# Shaping a nanobody against a Streptomyces phosphopantetheine-binding protein

The target is a phosphopantetheine-binding protein from Streptomyces, possibly one domain of a larger chain. Its site is a mostly helical surface where hydrophobic side chains lie among polar and charged ones.

Target sequence: MTPVAAHLAQARDLLRGCLRPPSMSDLISDTDLLAYAGVDSLATIQLIARCEAVLDRPLTPHEAGGLDSITAVAELLATSPAAGTGTSTEGTSERGRA

Starting nanobody sequence: QVQLVESGGGLVQAGGSLRLSCAASGRTDSIVVSGWFRQAPGKEREFVAVVIKSGGNRDYAHSVKGRFTISRDNAKNTVYLQMNSLKPEDTAVYYCAVLRQIAPGAYYMYWGQGTQVTVSS

Backbone model:
Amino acid sequence: MTPVAAHLAQARDLLRGCLRPPSMSDLISDTDLLAYAGVDSLATIQLIARCEAVLDRPLTPHEAGGLDSITAVAELLATSPAAGTGTSTEGTSERGRA
Amino acid sequence: QVQLVESGGGLVQAGGSLRLSCAASGRTDSIVVSGWFRQAPGKEREFVAVVIKSGGNRDYAHSVKGRFTISRDNAKNTVYLQMNSLKPEDTAVYYCAVLRQIAPGAYYMYWGQGTQVTVSS
Repeated sequence: MTPVAAHLAQARDLLRGCLRPPSMSDLISDTDLLAYAGVDSLATIQLIARCEAVLDRPLTPHEAGGLDSITAVAELLATSPAAGTGTSTEGTSERGRA
Repeated sequence: QVQLVESGGGLVQAGGSLRLSCAASGRTDSIVVSGWFRQAPGKEREFVAVVIKSGGNRDYAHSVKGRFTISRDNAKNTVYLQMNSLKPEDTAVYYCAVLRQIAPGAYYMYWGQGTQVTVSS
């Protein structure tokens, strides 16, 4: 299972509150444009806030502007700091924050 | 390059009202959406209300519809949250947020520092 595939269900769950009806998250394909599902700028700020909370970091401008499909959201969620950001071998804490 | 300052929080009894303000400064001309979120102790931050800059369309969390009103004063670069009929479950830190479009397909999200609202029964 790819990291993106592992996050598709989570992405649909985050989007459910932004879709009309919410159950449409189960009926749209992973690559369908969310604009057809009713995600507008009012919904976009909500989605960004949810993604930032899950990732525990701010989104970059292109990440925030690129949330246009379930796959795109899942790709973003796969960048989670908990997924693959642990200490590499034994401690890399001397790196500064980005 | 947007700074947000919330004000208007405080302690209020159930059934009372408060008006929160969020003053934006810096590069405010490219803000497209403004909103309020809240976080109660031990809970995840949740959406409360949003308003678009042009046209004034608004959306609200179901739990606050009919009691809270979001508004925007474009001349002052300030967004407001009028909170009426307050309940103890409205107790939270309230955060202002704005979405600034910096280019096609690129947005920046800015957050204020938060203002505490406490509703006593």

All structures and binding effects described here come from prediction rather than experiment. Numbering is sequential along each chain and follows no antibody scheme.

The binder's CDR1 and CDR2 loops meet the target around Ser41 to Gln46, its framework covers target Gln46, Ala49 and Glu52, and CDR3 reaches from target Ile45 to Pro61 and beyond. Each variant is made from the running best, initially the starting design, and compared with it.

## V51Q + A97D + Y107F

What happens with V51Q in CDR2 and A97D + Y107F in CDR3?

Result: The combination is computed to be strongly unfavorable, with no reliable pose. Binder Val51 and Ala97 only graze target Leu42 and Ile45, while Tyr107 lies against target Ala64 and Gly65. A charge near hydrophobic Ile45 could be costly, but the three effects cannot be separated.

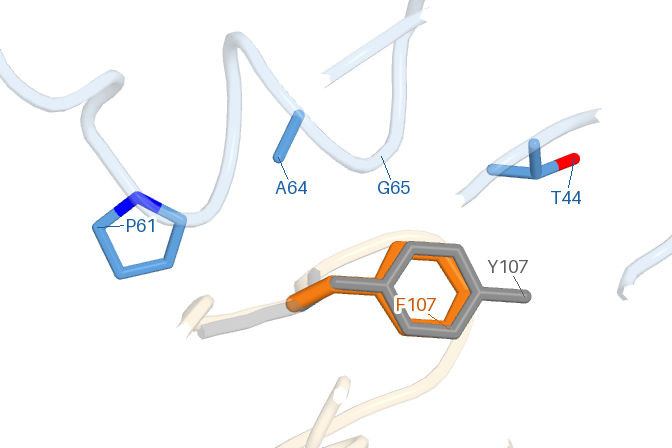
Y107F overlaid on the earlier pose near target Pro61, Ala64 and Gly65, with the old side chain gray, the new one orange and target residues blue. In every panel, a dashed line is a polar contact in that particular model; the text follows the consensus of the predictions, so the two can differ.

## L99V + G105L + Y107H

How does CDR3 respond to L99V + G105L + Y107H?

Result: The modelled interaction gets much weaker, and the binder's placement becomes uncertain. Valine shortens binder Leu99, which rests on target Ile45 and Ile48. Leucine adds bulk at 105, and histidine puts a smaller polar ring at 107. Any of these could contribute.

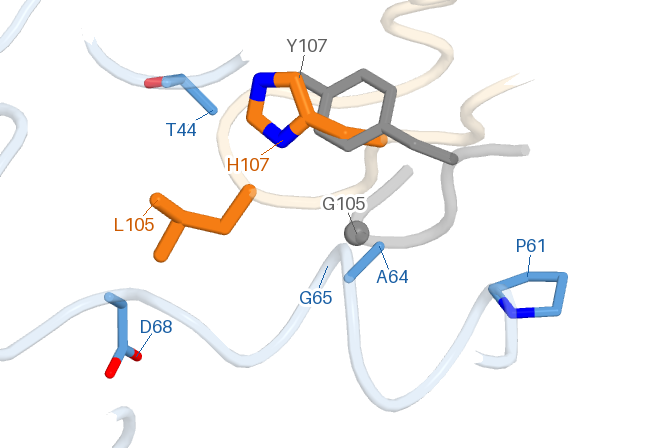
Y107H and G105L near target Pro61, Ala64 and Gly65.

## A97M

What does A97M do alone, at the base of CDR3?

Result: It is predicted to diminish binding greatly, leaving no dependable pose. Binder Ala97 has only marginal contact with target Ile45. Methionine is hydrophobic too, but much longer, and may not fit here.

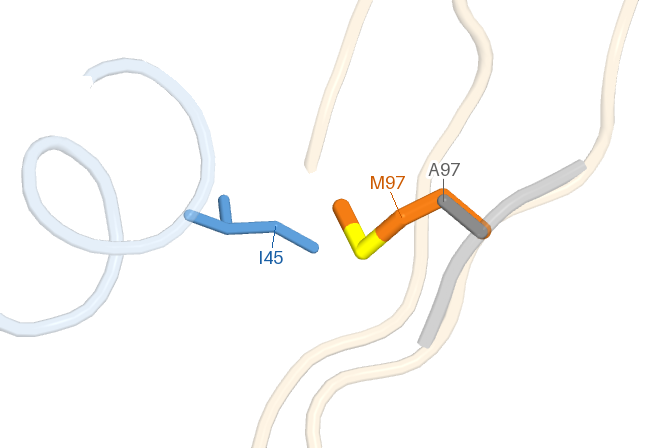
A97M overlaid on the earlier pose beside target Ile45.

## I52V + N57Y + L99G

What follows from I52V + N57Y in CDR2 with L99G in CDR3?

Result: Predicted binding is far weaker, and no convincing complex emerges. Binder Ile52 sits against target Leu42, and Asn57 just brushes it. Glycine at 99 removes the side chain covering target Ile45 and Ile48, a plausible but unisolated cause.

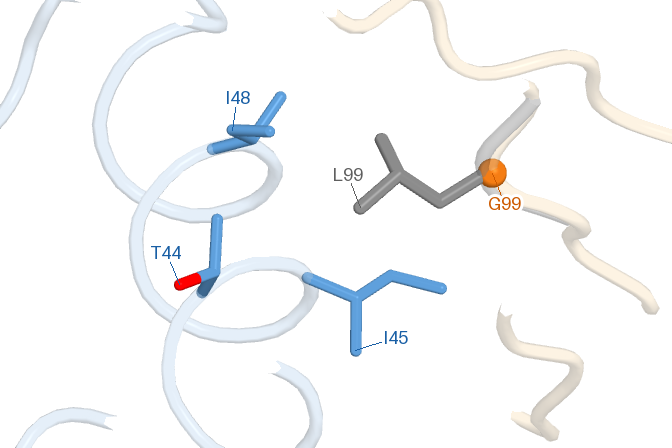
L99G overlaid on the earlier pose near target Thr44, Ile45 and Ile48.

## V50R + A97L + Y107E

How do V50R in CDR2 and A97L + Y107E in CDR3 fare?

Result: Together they are computed to be highly unfavorable, with the pose left in doubt. Binder Val50 nestles against target Leu42 and Ile45, an awkward setting for charged arginine. The variant also enlarges Ala97 and brings an acid to position 107, so the blame cannot be assigned.

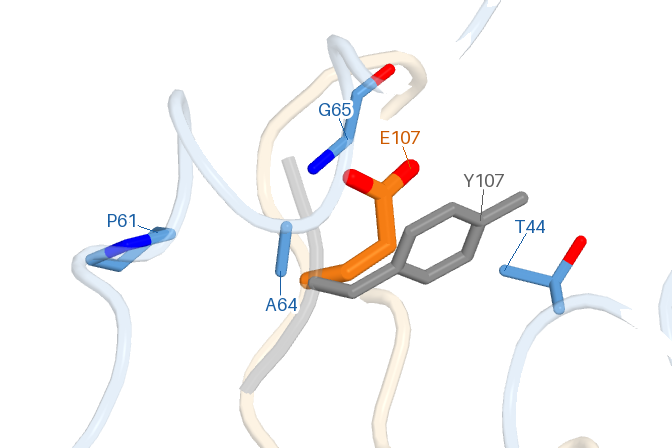
Y107E overlaid on the earlier pose near target Pro61, Ala64 and Gly65.

## A97S

What about A97S, which adds one hydroxyl in CDR3?

Result: The modelled interaction gets much weaker and lacks a trustworthy pose. The binder's faint contact with target Ile45 does not explain this. With methionine and serine each unfavorable alone, position 97 may need to be both small and nonpolar, perhaps to support the nanobody's own structure.

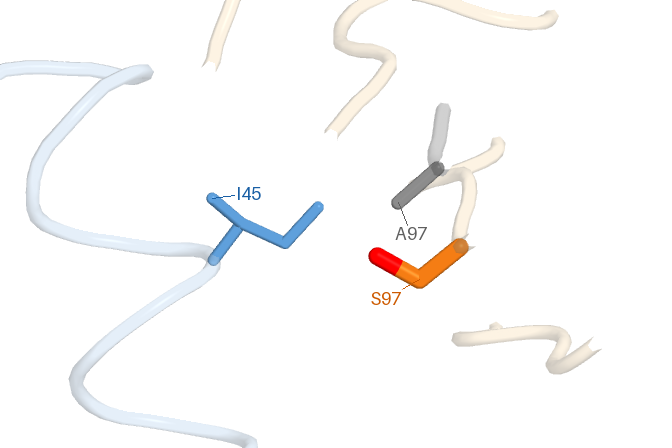
A97S beside target Ile45.

## D59I

What is the effect of D59I in CDR2?

Result: This replacement is predicted to diminish binding sharply, with no reliable placement. Binder Asp59 hydrogen-bonds to target Gln46. Isoleucine's side chain cannot do that, which suggests this polar link helps anchor the binder. The starting design remains the running best.

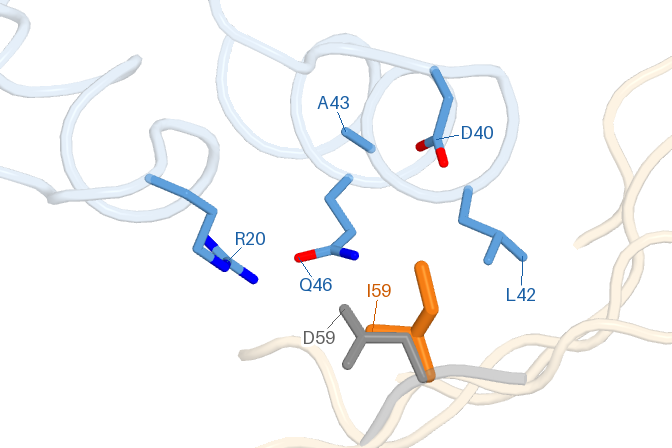
D59I overlaid on the earlier pose near target Arg20, Leu42 and Gln46.

## N57K + R58T + Y107L

What comes of N57K + R58T in CDR2 with Y107L in CDR3?

Result: The modelled interaction gets much stronger, and all three replacements enter the running best. Where binder Asn57 only skimmed target Leu42, Lys57 lays its chain against it and forms a salt bridge with target Asp40. Binder Thr58, like the arginine before it, hardly reaches Leu42.

Binder Leu107 keeps tyrosine's backbone hydrogen bond to target Pro61 and its contacts with Ala64 and Gly65. The new charge pair is an appealing explanation, but this variant cannot apportion the gain.

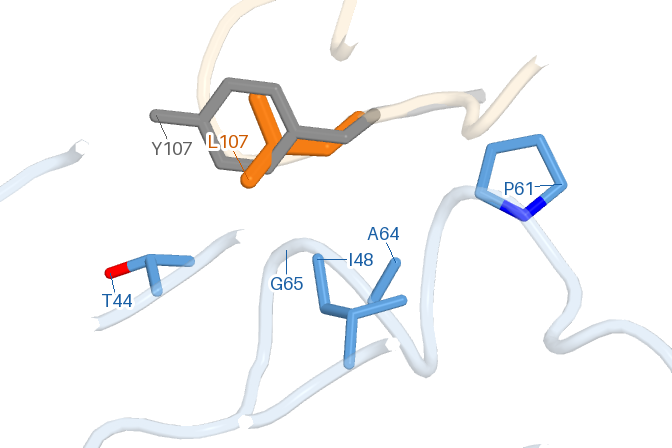
Y107L near target Ile48, Pro61, Ala64 and Gly65.

## Y108Q

How does Y108Q in CDR3 change things?

Result: It is predicted to boost binding and is carried forward. Binder Tyr108 leans on target Pro61, whereas glutamine scarcely meets it. Reduced contact does not explain the gain, but the aromatic ring appears dispensable.

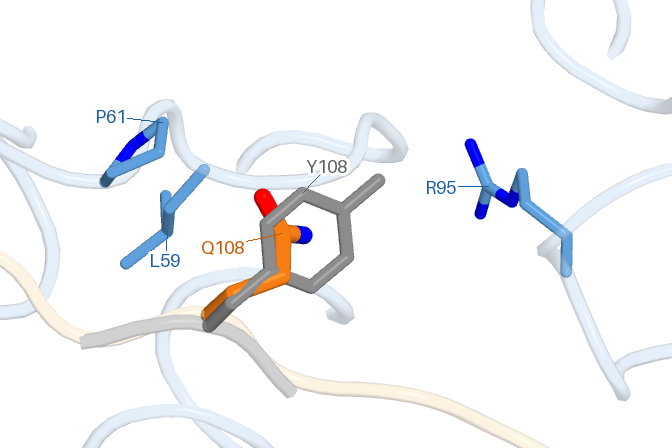
Y108Q near target Leu59, Pro61 and Arg95.

## L99F + I102F + G105A

What do L99F + I102F + G105A do to CDR3?

Result: The set is computed to be very unfavorable, yielding no credible pose. Binder Leu99 already fits against target Ile45 and Ile48, and Ile102 against target Pro61. Two rigid rings may crowd these surfaces, although the methyl added at 105 could also matter.

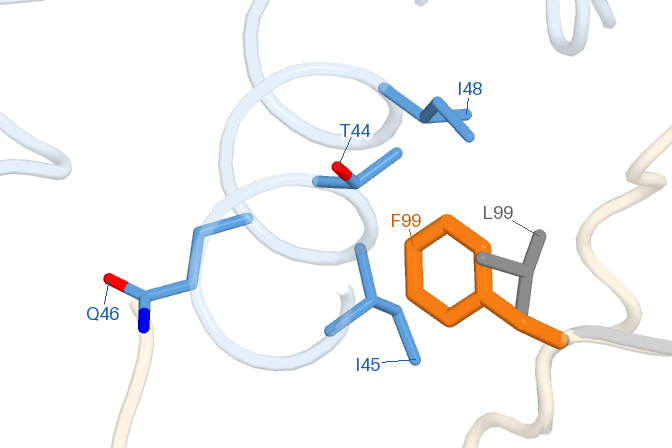
L99F overlaid on the earlier pose near target Thr44, Ile45 and Ile48.

## T58F + G105Q + L107G

How does the binder take T58F in CDR2 with G105Q + L107G in CDR3?

Result: Predicted binding falls steeply, and the pose is unresolved. Binder Thr58 and Gly105 make only glancing contacts. Glycine at 107 removes the side chain beside target Ala64 and Gly65 and may loosen the backbone that bonds to Pro61, though it is not tested alone.

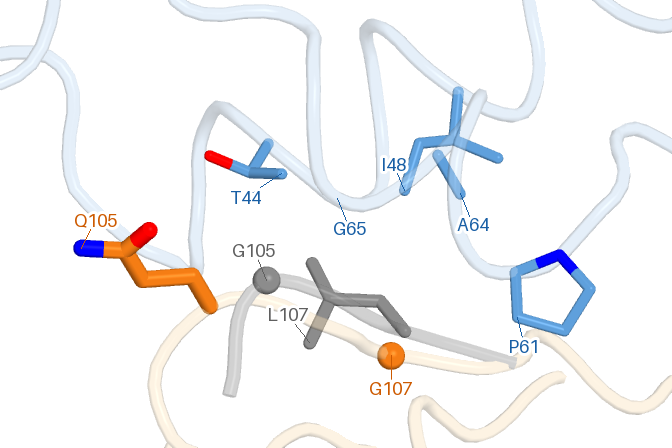
L107G and G105Q overlaid on the earlier pose near target Pro61, Ala64 and Gly65.

## L107Y

What happens when L107Y restores the original CDR3 tyrosine?

Result: The modelled interaction gets much weaker, so Leu107 stays. Both binder residues bond through their backbone to target Pro61 and lie against Ala64 and Gly65, so the contacts do not explain the difference. This single replacement does show that leucine matters in the current design, perhaps because it fits better than a long, rigid ring.

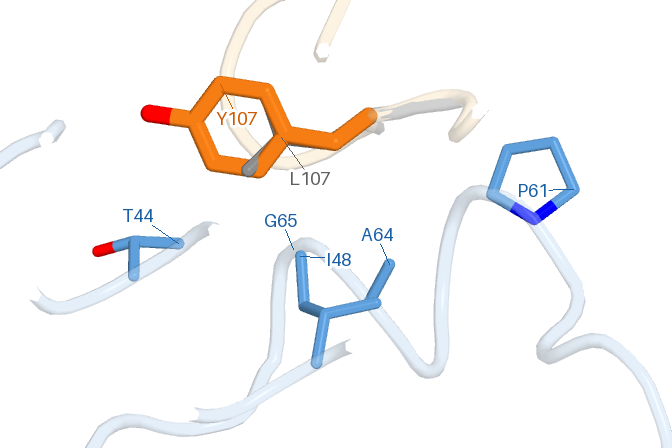
L107Y near target Ile48, Pro61, Ala64 and Gly65.

## V33A + I52D + G105H

What do V33A, I52D and G105H, one in each CDR, do together?

Result: They are computed to be favorable and join the running best. Binder Ala33 retains valine's contacts with target Ser41 and Ile45. Asp52 gives up isoleucine's packing on target Leu42, only grazing it and Ser41. His105, like glycine, stays at the fringe of target Pro61, His62, Gly65 and Gly66.

Elsewhere, binder Val32 gains packing and a backbone hydrogen bond with target Ser41, and binder Leu99 reaches target Thr44, while binder Lys57 loses its packing on Leu42. A smaller residue at 33 may let CDR1 settle closer, but no replacement can be credited individually.

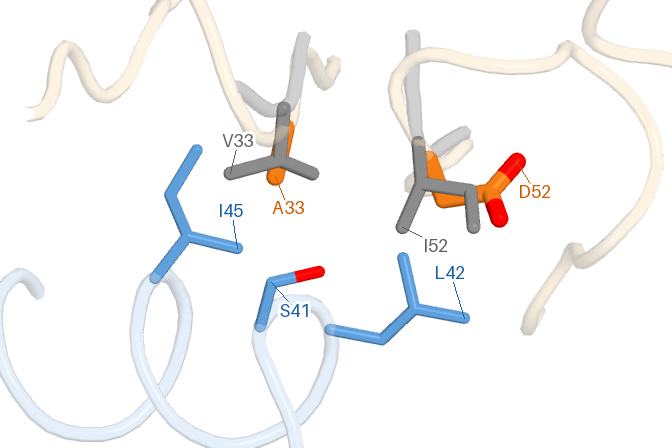
V33A and I52D near target Ser41, Leu42 and Ile45.

## V51Y + D59I + L99F

Where do V51Y + D59I in CDR2 and L99F in CDR3 lead?

Result: They are predicted to diminish binding greatly, with no dependable complex. In the running best, binder Asp59 forms a salt bridge with target Arg20 as well as its bond to Gln46, and isoleucine can make neither. D59I was unfavorable alone earlier, but the added rings at 51, near target Leu42, and 99, over Thr44, Ile45 and Ile48, may contribute.

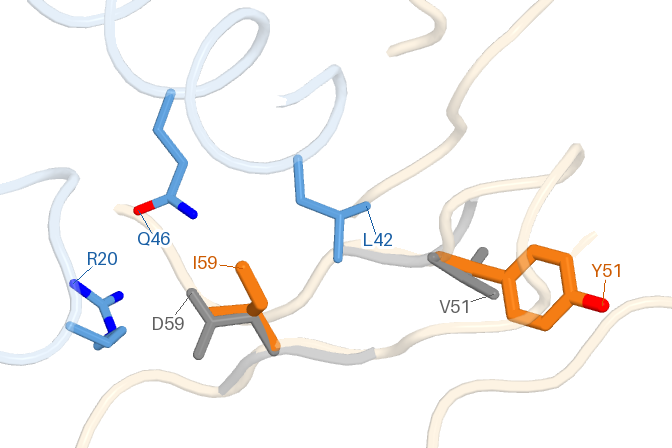
D59I and V51Y overlaid on the earlier pose near target Arg20, Leu42 and Gln46.

## S34A

What does S34A do at the end of CDR1?

Result: Predicted binding is essentially unchanged, and Ser34 is kept. Either binder residue makes only slight contact with target Ile45, so the hydroxyl seems to contribute little.

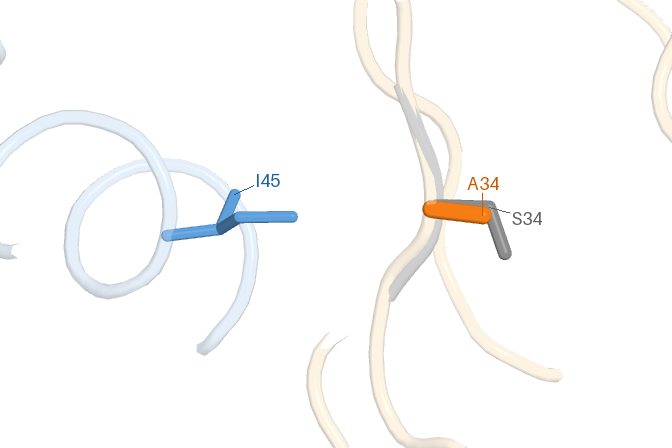
S34A beside target Ile45.

## A33K

How does A33K in CDR1 fare?

Result: It is computed to be strongly unfavorable. Binder Ala33 sits against target Ser41 and Ile45, but the lysine variant adopts a different pose, with Lys33 contacting target Leu27 and forming a salt bridge with Asp32. The original spot probably cannot hold a long, charged side chain, and the new charge pair does not compensate.

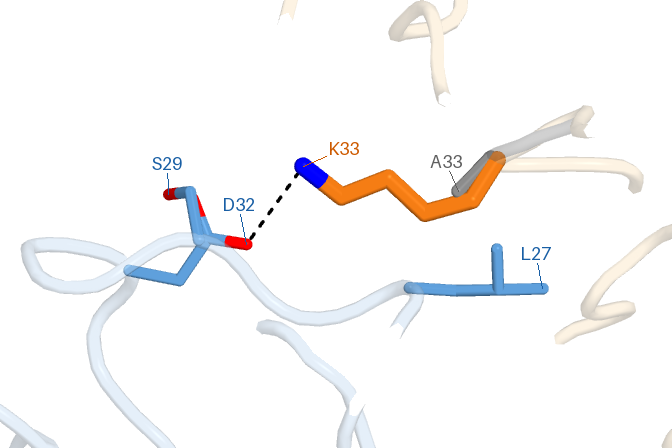
A33K near target Leu27, Ser29 and Asp32, with the previous binder overlaid on the variant's pose.

## K57R

What changes with K57R in CDR2?

Result: The modelled interaction holds about steady, so Lys57 remains. Binder Arg57 preserves the salt bridge to target Asp40 and adds contact with Leu42, without a clear benefit. Either positive side chain appears to suit this position.

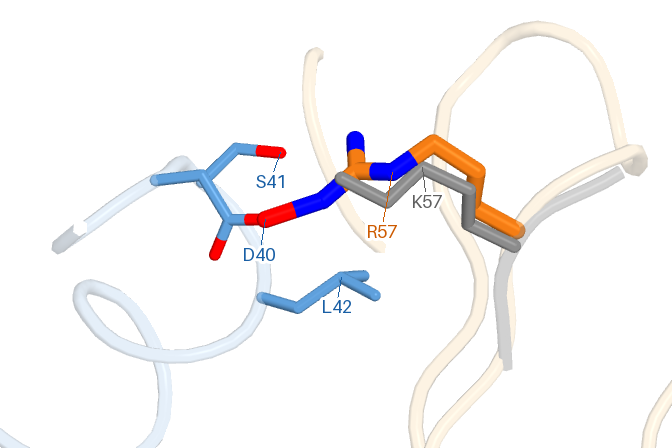
K57R near target Asp40, Ser41 and Leu42.

## What this target wants from a binder

The overall best design carries V33A + I52D + N57K + R58T + G105H + Y107L + Y108Q. Its interface is modelled with confidence, and it is predicted to bind far better than the starting design.

Final nanobody sequence: QVQLVESGGGLVQAGGSLRLSCAASGRTDSIVASGWFRQAPGKEREFVAVVDKSGGKTDYAHSVKGRFTISRDNAKNTVYLQMNSLKPEDTAVYYCAVLRQIAPHALQMYWGQGTQVTVSS

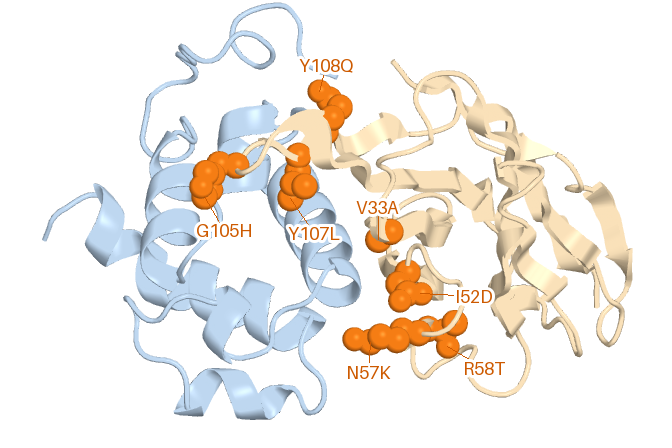
The whole final complex, with the target pale blue, the binder pale orange and side chains that differ from the start as orange spheres.

The predictions favor a hydrophobic center, where binder Val50, Leu99 and Met109 cover target Leu42, Ile45 and Ile48. A small side chain at binder position 33 suits target Ser41 and Ile45, with Val32 bonding through its backbone to Ser41. Framework Phe37, Phe47 and Trp111 meet target Gln46, Ala49 and Glu52, though these binder positions go untested.

Around that center, the predictions favor matched charges: lysine or arginine at binder 57 for target Asp40, and aspartate at binder 59 for target Arg20 and Gln46. Near target Pro61, which binder Ile102 and Ala106 also cover, they prefer leucine to tyrosine at 107 and glutamine to tyrosine at 108.

They argue against replacing binder Ala97, making position 59 hydrophobic, or putting lysine at 33. Shrinking or enlarging Leu99 also looks risky, although that evidence comes only from combined replacements.